# Designing a nanobody against RAD1

The target is the RAD1 homolog (S. pombe) from Euacanthomorphacea.

Target sequence: MPLSTQSQADDEQYVLVASLDNARNLSNILKAITFKDHAIFSATPNGLKVTVEDSKCLQANAFIQAEIFQEFTIRDDLVGFQVNLTVLLDCLNIFGGSTVPGVSTALRMCYKGYGYPLTLFLEEGGVVTVVNIWKFWKCSL

Starting nanobody, numbered sequentially along the chain: EVQLVESGGGLVQAGESLRLSCAASGSLDYIFEMGWYRQPPGKQREGVAAIYSIDIPLYAESVKGRFAISKANAKNTVYLQMNSLRPEDTAVYYCKVEDDDDDYWGQGTQVTVSS

Every structure and binding outcome here is computed rather than measured.

## 1. Position 53

Q: The binder's Ser53 hydrogen-bonds to the target's Glu53. Does threonine in its place favour binding or disfavour it?

A: Strongly disfavours it, the prediction says. Thr53 only grazes Glu53, and binder Tyr52 loses contact with target Gly80. The added methyl group may keep the hydroxyl from lining up with its partner.

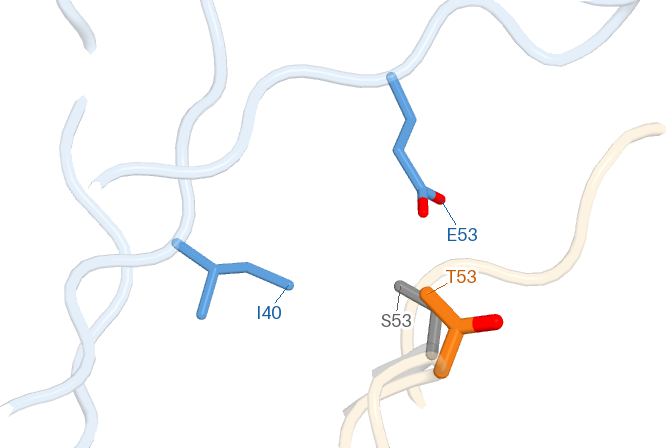
Threonine (orange) in place of Ser53 (gray), with target Ile40 and Glu53 (blue). In every panel, a dashed line is a polar contact in that particular model; the text follows the consensus of the predictions, so the two can differ.

## 2. Position 30

Q: Binder Tyr30 hydrogen-bonds to target Glu53 and lies against Glu53, Ser55 and Lys56. Does lysine in its place hurt or help?

A: It hurts predicted binding. Lys30 forms a salt bridge with Glu53 and still touches Ser55, but loses Lys56. The charge pair apparently cannot make up for the ring's broad contact.

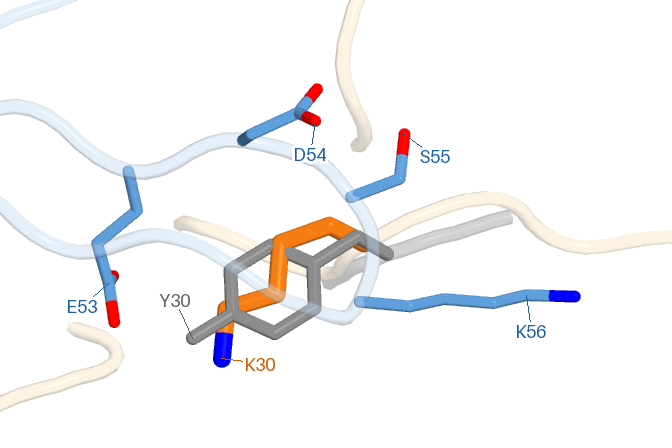
Lysine in place of Tyr30, with target Glu53, Ser55 and Lys56.

## 3. Position 58

Q: Binder Leu58 rests against target Gly80 and Tyr114. Does phenylalanine in its place leave binding intact?

A: No, modelled binding is badly impaired. Phe58 keeps both neighbours and binder Glu33 gains a hydrogen bond to Tyr114, but binder Tyr52 loses its bond to the backbone of target Gln82. The larger ring may nudge nearby residues out of place.

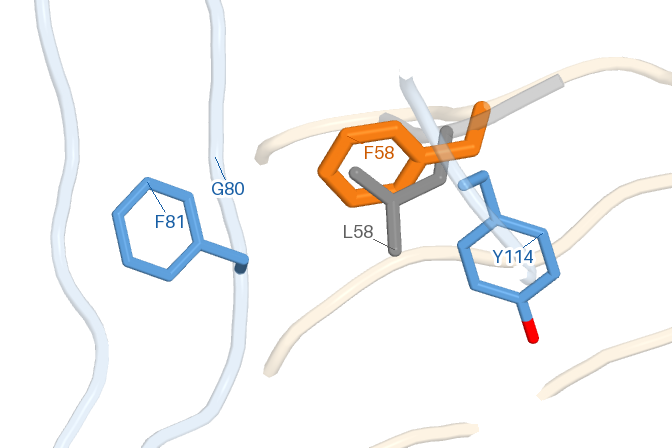
Phenylalanine in place of Leu58, with target Gly80, Phe81 and Tyr114.

## 4. Position 29

Q: Asp29, in the binder's CDR1 loop, only brushes target Ser55. Does tyrosine in its place favour binding or disfavour it?

A: Neither, it seems from the prediction, so the replacement is dropped. Tyr29 leans on Ser55 and hydrogen-bonds to it, perhaps merely displacing an equally good bond to water.

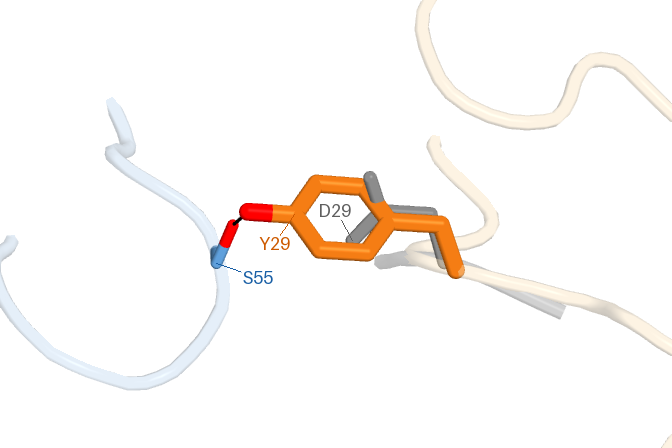
Tyrosine in place of Asp29, with target Ser55.

## 5. Positions 58 and 101

Q: Binder Leu58 touches target Gly80 and Tyr114, and the backbone of binder Asp101 hydrogen-bonds to target Lys138. Do tyrosine in place of Leu58 and glutamate in place of Asp101 hurt or help?

A: They hurt computed binding greatly. The nanobody shifts, Tyr58 keeps only Tyr114, and Glu101 finds no lasting partner. Binder Glu33 and Tyr52 gain contact with Tyr114, but Tyr52 loses its bond to target Gln82. Bulk at 58 may again be the trouble, though the two effects cannot be separated.

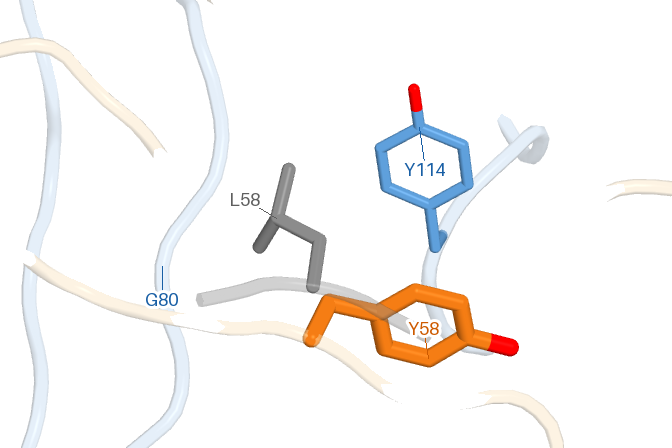
Tyrosine in place of Leu58, with target Gly80 and Tyr114.

## 6. Position 54

Q: Ile54, in the binder's CDR2 loop, sits against target Ile40 and Thr51. Does phenylalanine in its place leave binding intact?

A: No, predicted binding is far worse. The nanobody cannot be placed reliably on the target, so its contacts are unknown. The ring may be too large for this spot.

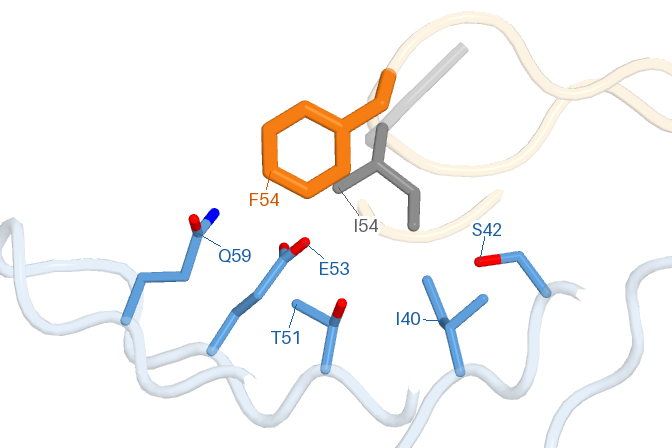
Phenylalanine in place of Ile54, with target Ile40 and Thr51.

## 7. Positions 33 and 54

Q: Binder Glu33 hydrogen-bonds to target Gln82 and forms a salt bridge with Lys135, while binder Ile54 touches target Ile40 and Thr51. Do glycine in place of Glu33 and threonine in place of Ile54 favour binding or disfavour it?

A: They heavily disfavour it in the prediction, which yields no trustworthy arrangement of the complex. Losing a charge, losing nonpolar surface or both could be responsible.

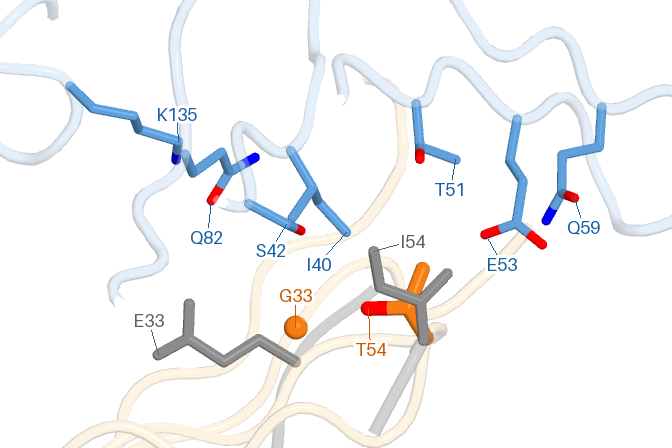
Glycine in place of Glu33 and threonine in place of Ile54, with target Ile40, Thr51, Gln82 and Lys135.

## 8. Position 54

Q: Does threonine in place of binder Ile54, which touches target Ile40 and Thr51, hurt or help on its own?

A: It hurts modelled binding. Thr54 keeps Thr51 but loses Ile40, probably because it is smaller and more polar. The previous mutant's larger setback suggests that Glu33 matters too.

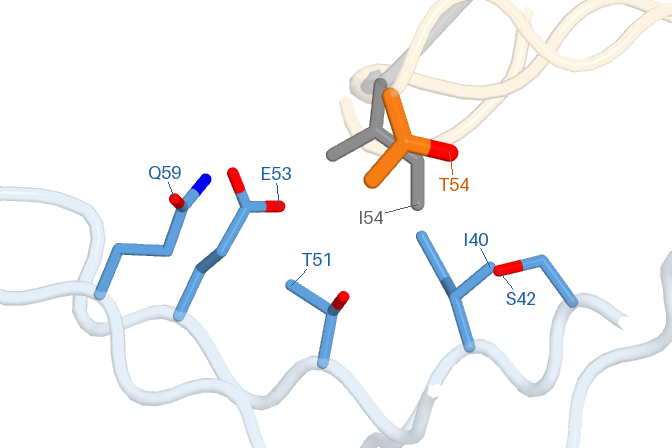
Threonine in place of Ile54, with target Ile40 and Thr51.

## 9. Position 32

Q: Binder Phe32 lies against target His38. Does lysine in its place leave binding intact?

A: No, it is predicted to impair binding. Lys32 still reaches His38, but a flexible, charged chain probably suits the histidine less well than a flat ring does.

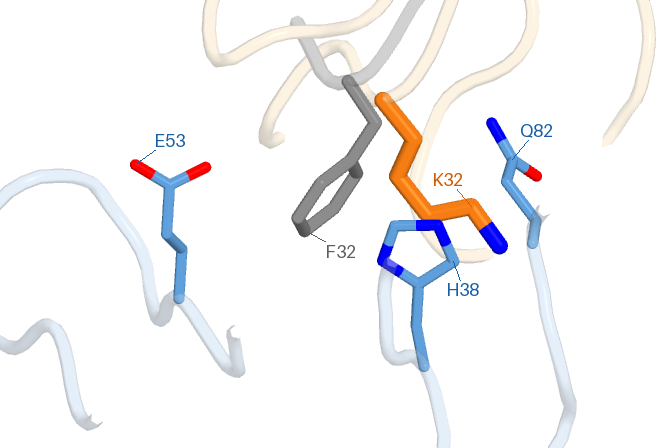
Lysine in place of Phe32, with target His38, Glu53 and Gln82.

## 10. Position 56

Q: Binder Ile56 contacts target Ser42 and Leu78. Does valine in its place favour binding or disfavour it?

A: Favours it, by prediction, and this mutant replaces the starting design as the current lead. Val56 keeps Leu78 and loses Ser42. The contacts do not explain the gain, though a smaller side chain may fit more easily.

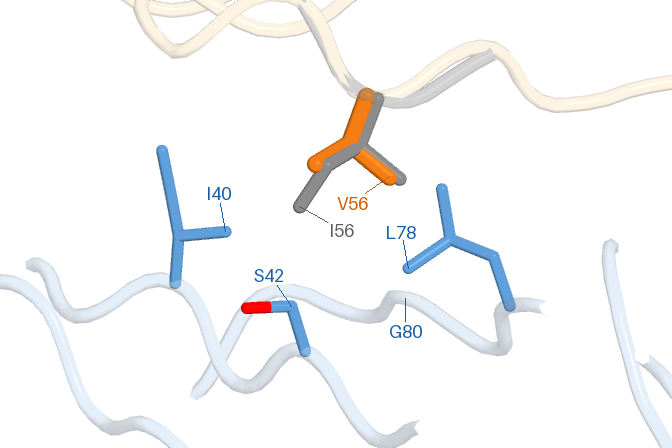
Valine in place of Ile56, with target Ser42 and Leu78.

## 11. Position 54

Q: In the current lead, Ile54 still touches target Ile40 and Thr51. Does threonine in its place hurt or help alongside Val56?

A: It hurts computed binding severely. Thr54 again touches only Thr51, which suggests that nonpolar contact with Ile40 is valuable.

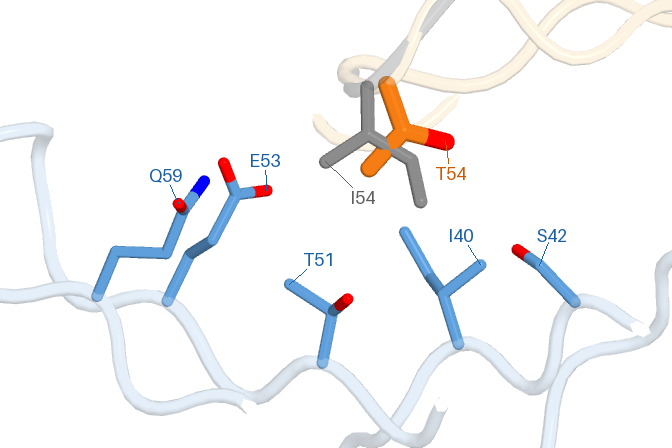
Threonine in place of Ile54, with target Ile40, Ser42 and Thr51.

## 12. Positions 29 and 58

Q: Binder Asp29 grazes target Ser55, and binder Leu58 meets target Gly80 and Tyr114. Do methionine in place of Asp29 and isoleucine in place of Leu58 leave binding intact?

A: No, expected binding weakens. Met29 makes no persistent contact, and Ile58 keeps the same neighbours. The contacts do not reveal which replacement is responsible.

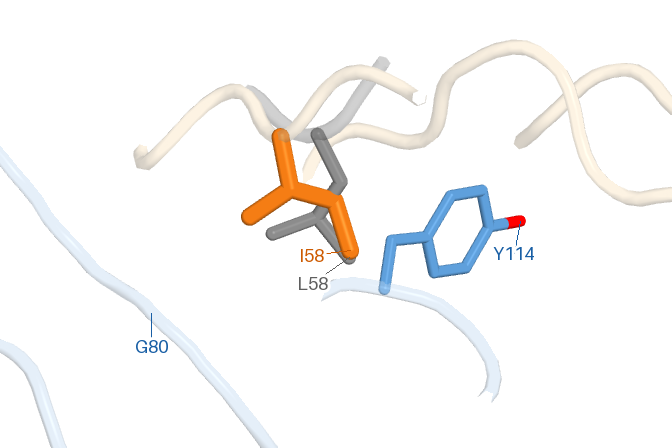
Isoleucine in place of Leu58, with target Gly80 and Tyr114.

## 13. Position 58

Q: Does aspartate in place of binder Leu58, which rests on target Gly80 and Tyr114, favour binding or disfavour it?

A: It favours predicted binding, and this mutant becomes the current lead. Asp58 keeps both neighbours and hydrogen-bonds to target Tyr111 and the backbone of Tyr114. Binder Glu33 and Tyr37 also engage Tyr114, and binder Val56 reaches target Ser42, although binder Tyr52 loses its bond to target Gln82. A short carboxylate probably satisfies polar groups that leucine cannot, without an aromatic ring's bulk.

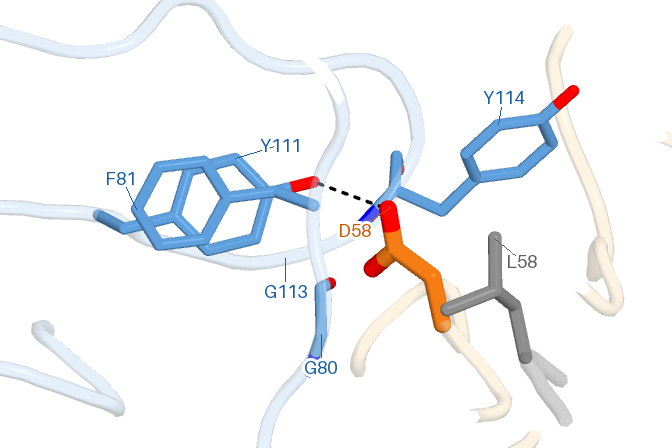
Aspartate in place of Leu58, with target Gly80, Tyr111 and Tyr114.

## 14. Positions 54 and 96

Q: Binder Ile54 touches target Ile40 and Thr51, while Lys96, in the binder's CDR3 loop, sits near the likewise positive target Lys135. Do threonine in place of Ile54 and aspartate in place of Lys96 hurt or help?

A: They help modelled binding, and both join the current lead. Thr54 now keeps Ile40 as well as Thr51, Asp96 brushes target Tyr114, and binder Glu98 settles against target His38. Relief of charge repulsion is a plausible reason, but neither replacement is tested alone alongside Asp58, so the credit belongs to the pair.

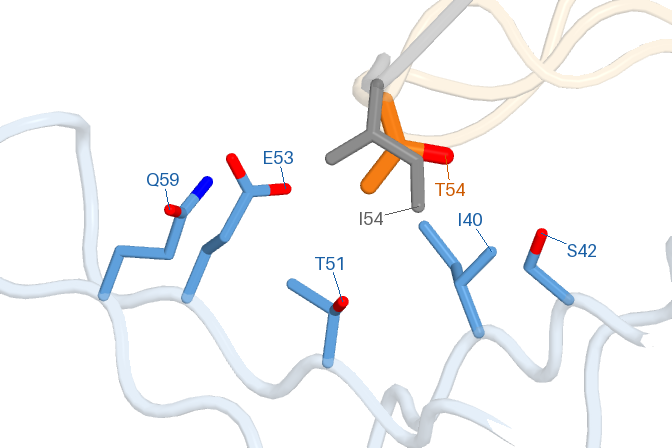
Threonine in place of Ile54, with target Ile40, Thr51 and Glu53.

## 15. Positions 96 and 98

Q: Binder Asp96 skims target Tyr114, while binder Glu98 lies against target His38 and hydrogen-bonds to it and Gln82. Do isoleucine in place of Asp96 and asparagine in place of Glu98 leave binding intact?

A: Yes, predicted binding is essentially untouched, and the current lead stays. Binder Ile96, Glu33 and Tyr37 gain contact with target Phe136, and binder Tyr52 hydrogen-bonds to target Lys135. Asn98 keeps Gln82 but loses His38, so gains and losses may cancel.

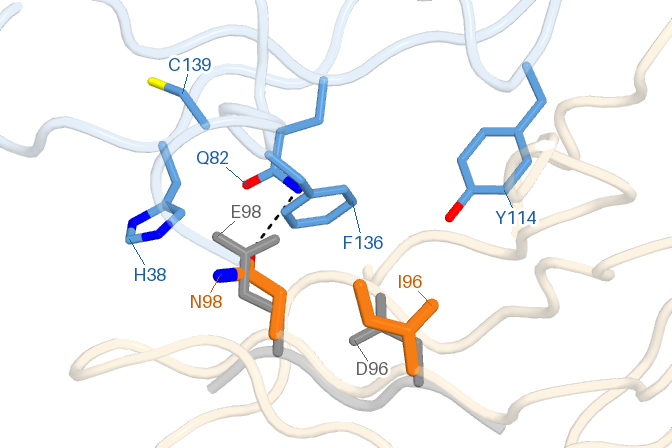
Isoleucine in place of Asp96 and asparagine in place of Glu98, with target His38, Gln82 and Phe136.

## 16. Position 53

Q: Binder Ser53 still hydrogen-bonds to target Glu53. Does glycine in its place favour binding or disfavour it?

A: Disfavours it, as computed. Gly53 makes no stable contact. As with threonine, the lost hydrogen bond is the likely cost.

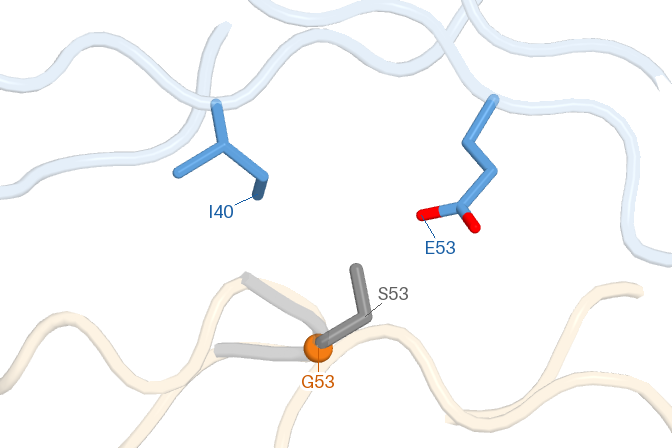
Glycine in place of Ser53, with target Ile40 and Glu53.

## What this target wants from a binder

The best design is mutant 14, which carries Thr54, Val56, Asp58 and Asp96 and is predicted to bind far better than the starting nanobody.

Final sequence: EVQLVESGGGLVQAGESLRLSCAASGSLDYIFEMGWYRQPPGKQREGVAAIYSTDVPDYAESVKGRFAISKANAKNTVYLQMNSLRPEDTAVYYCDVEDDDDDYWGQGTQVTVSS

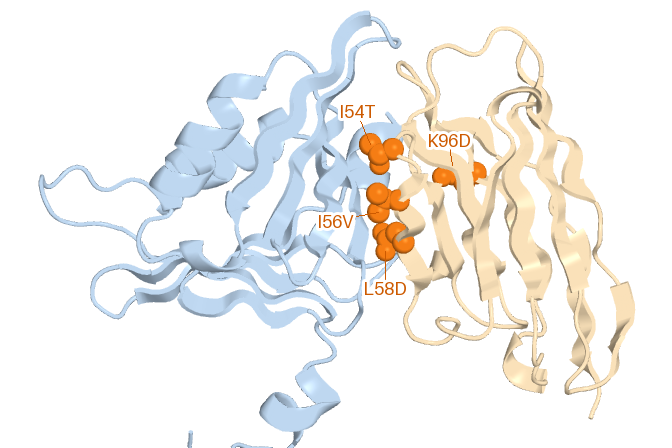
The final complex, with the target pale blue, the binder pale orange and the changed side chains as orange spheres.

In CDR1, the predictions favour aromatic rings over lysine at binder positions 30 and 32, facing target Glu53 and His38 respectively. Less directly, they support keeping binder Glu33 beside target Gln82 and Lys135.

In CDR2, the unchanged Tyr52 spans target Ile40, Gly80, Phe81 and Gln82. Around it, the predictions favour serine at 53 for its hydrogen bond, valine at 56 against target Leu78, and aspartate at 58 bonding to target Tyr111 and Tyr114. Position 54 appears to need a modest side chain that reaches target Ile40, which threonine is seen to do only with Asp58 and Asp96 present.

In CDR3, the favoured design is acidic, with Asp96 replacing a lysine, Glu98 bonding to target His38 and Gln82, and Asp100 pairing with target Lys36. Overall, the predictions argue against aromatic bulk at binder positions 54 and 58, against losing Ser53's hydrogen bond and, more tentatively, against positive charge near target Lys135.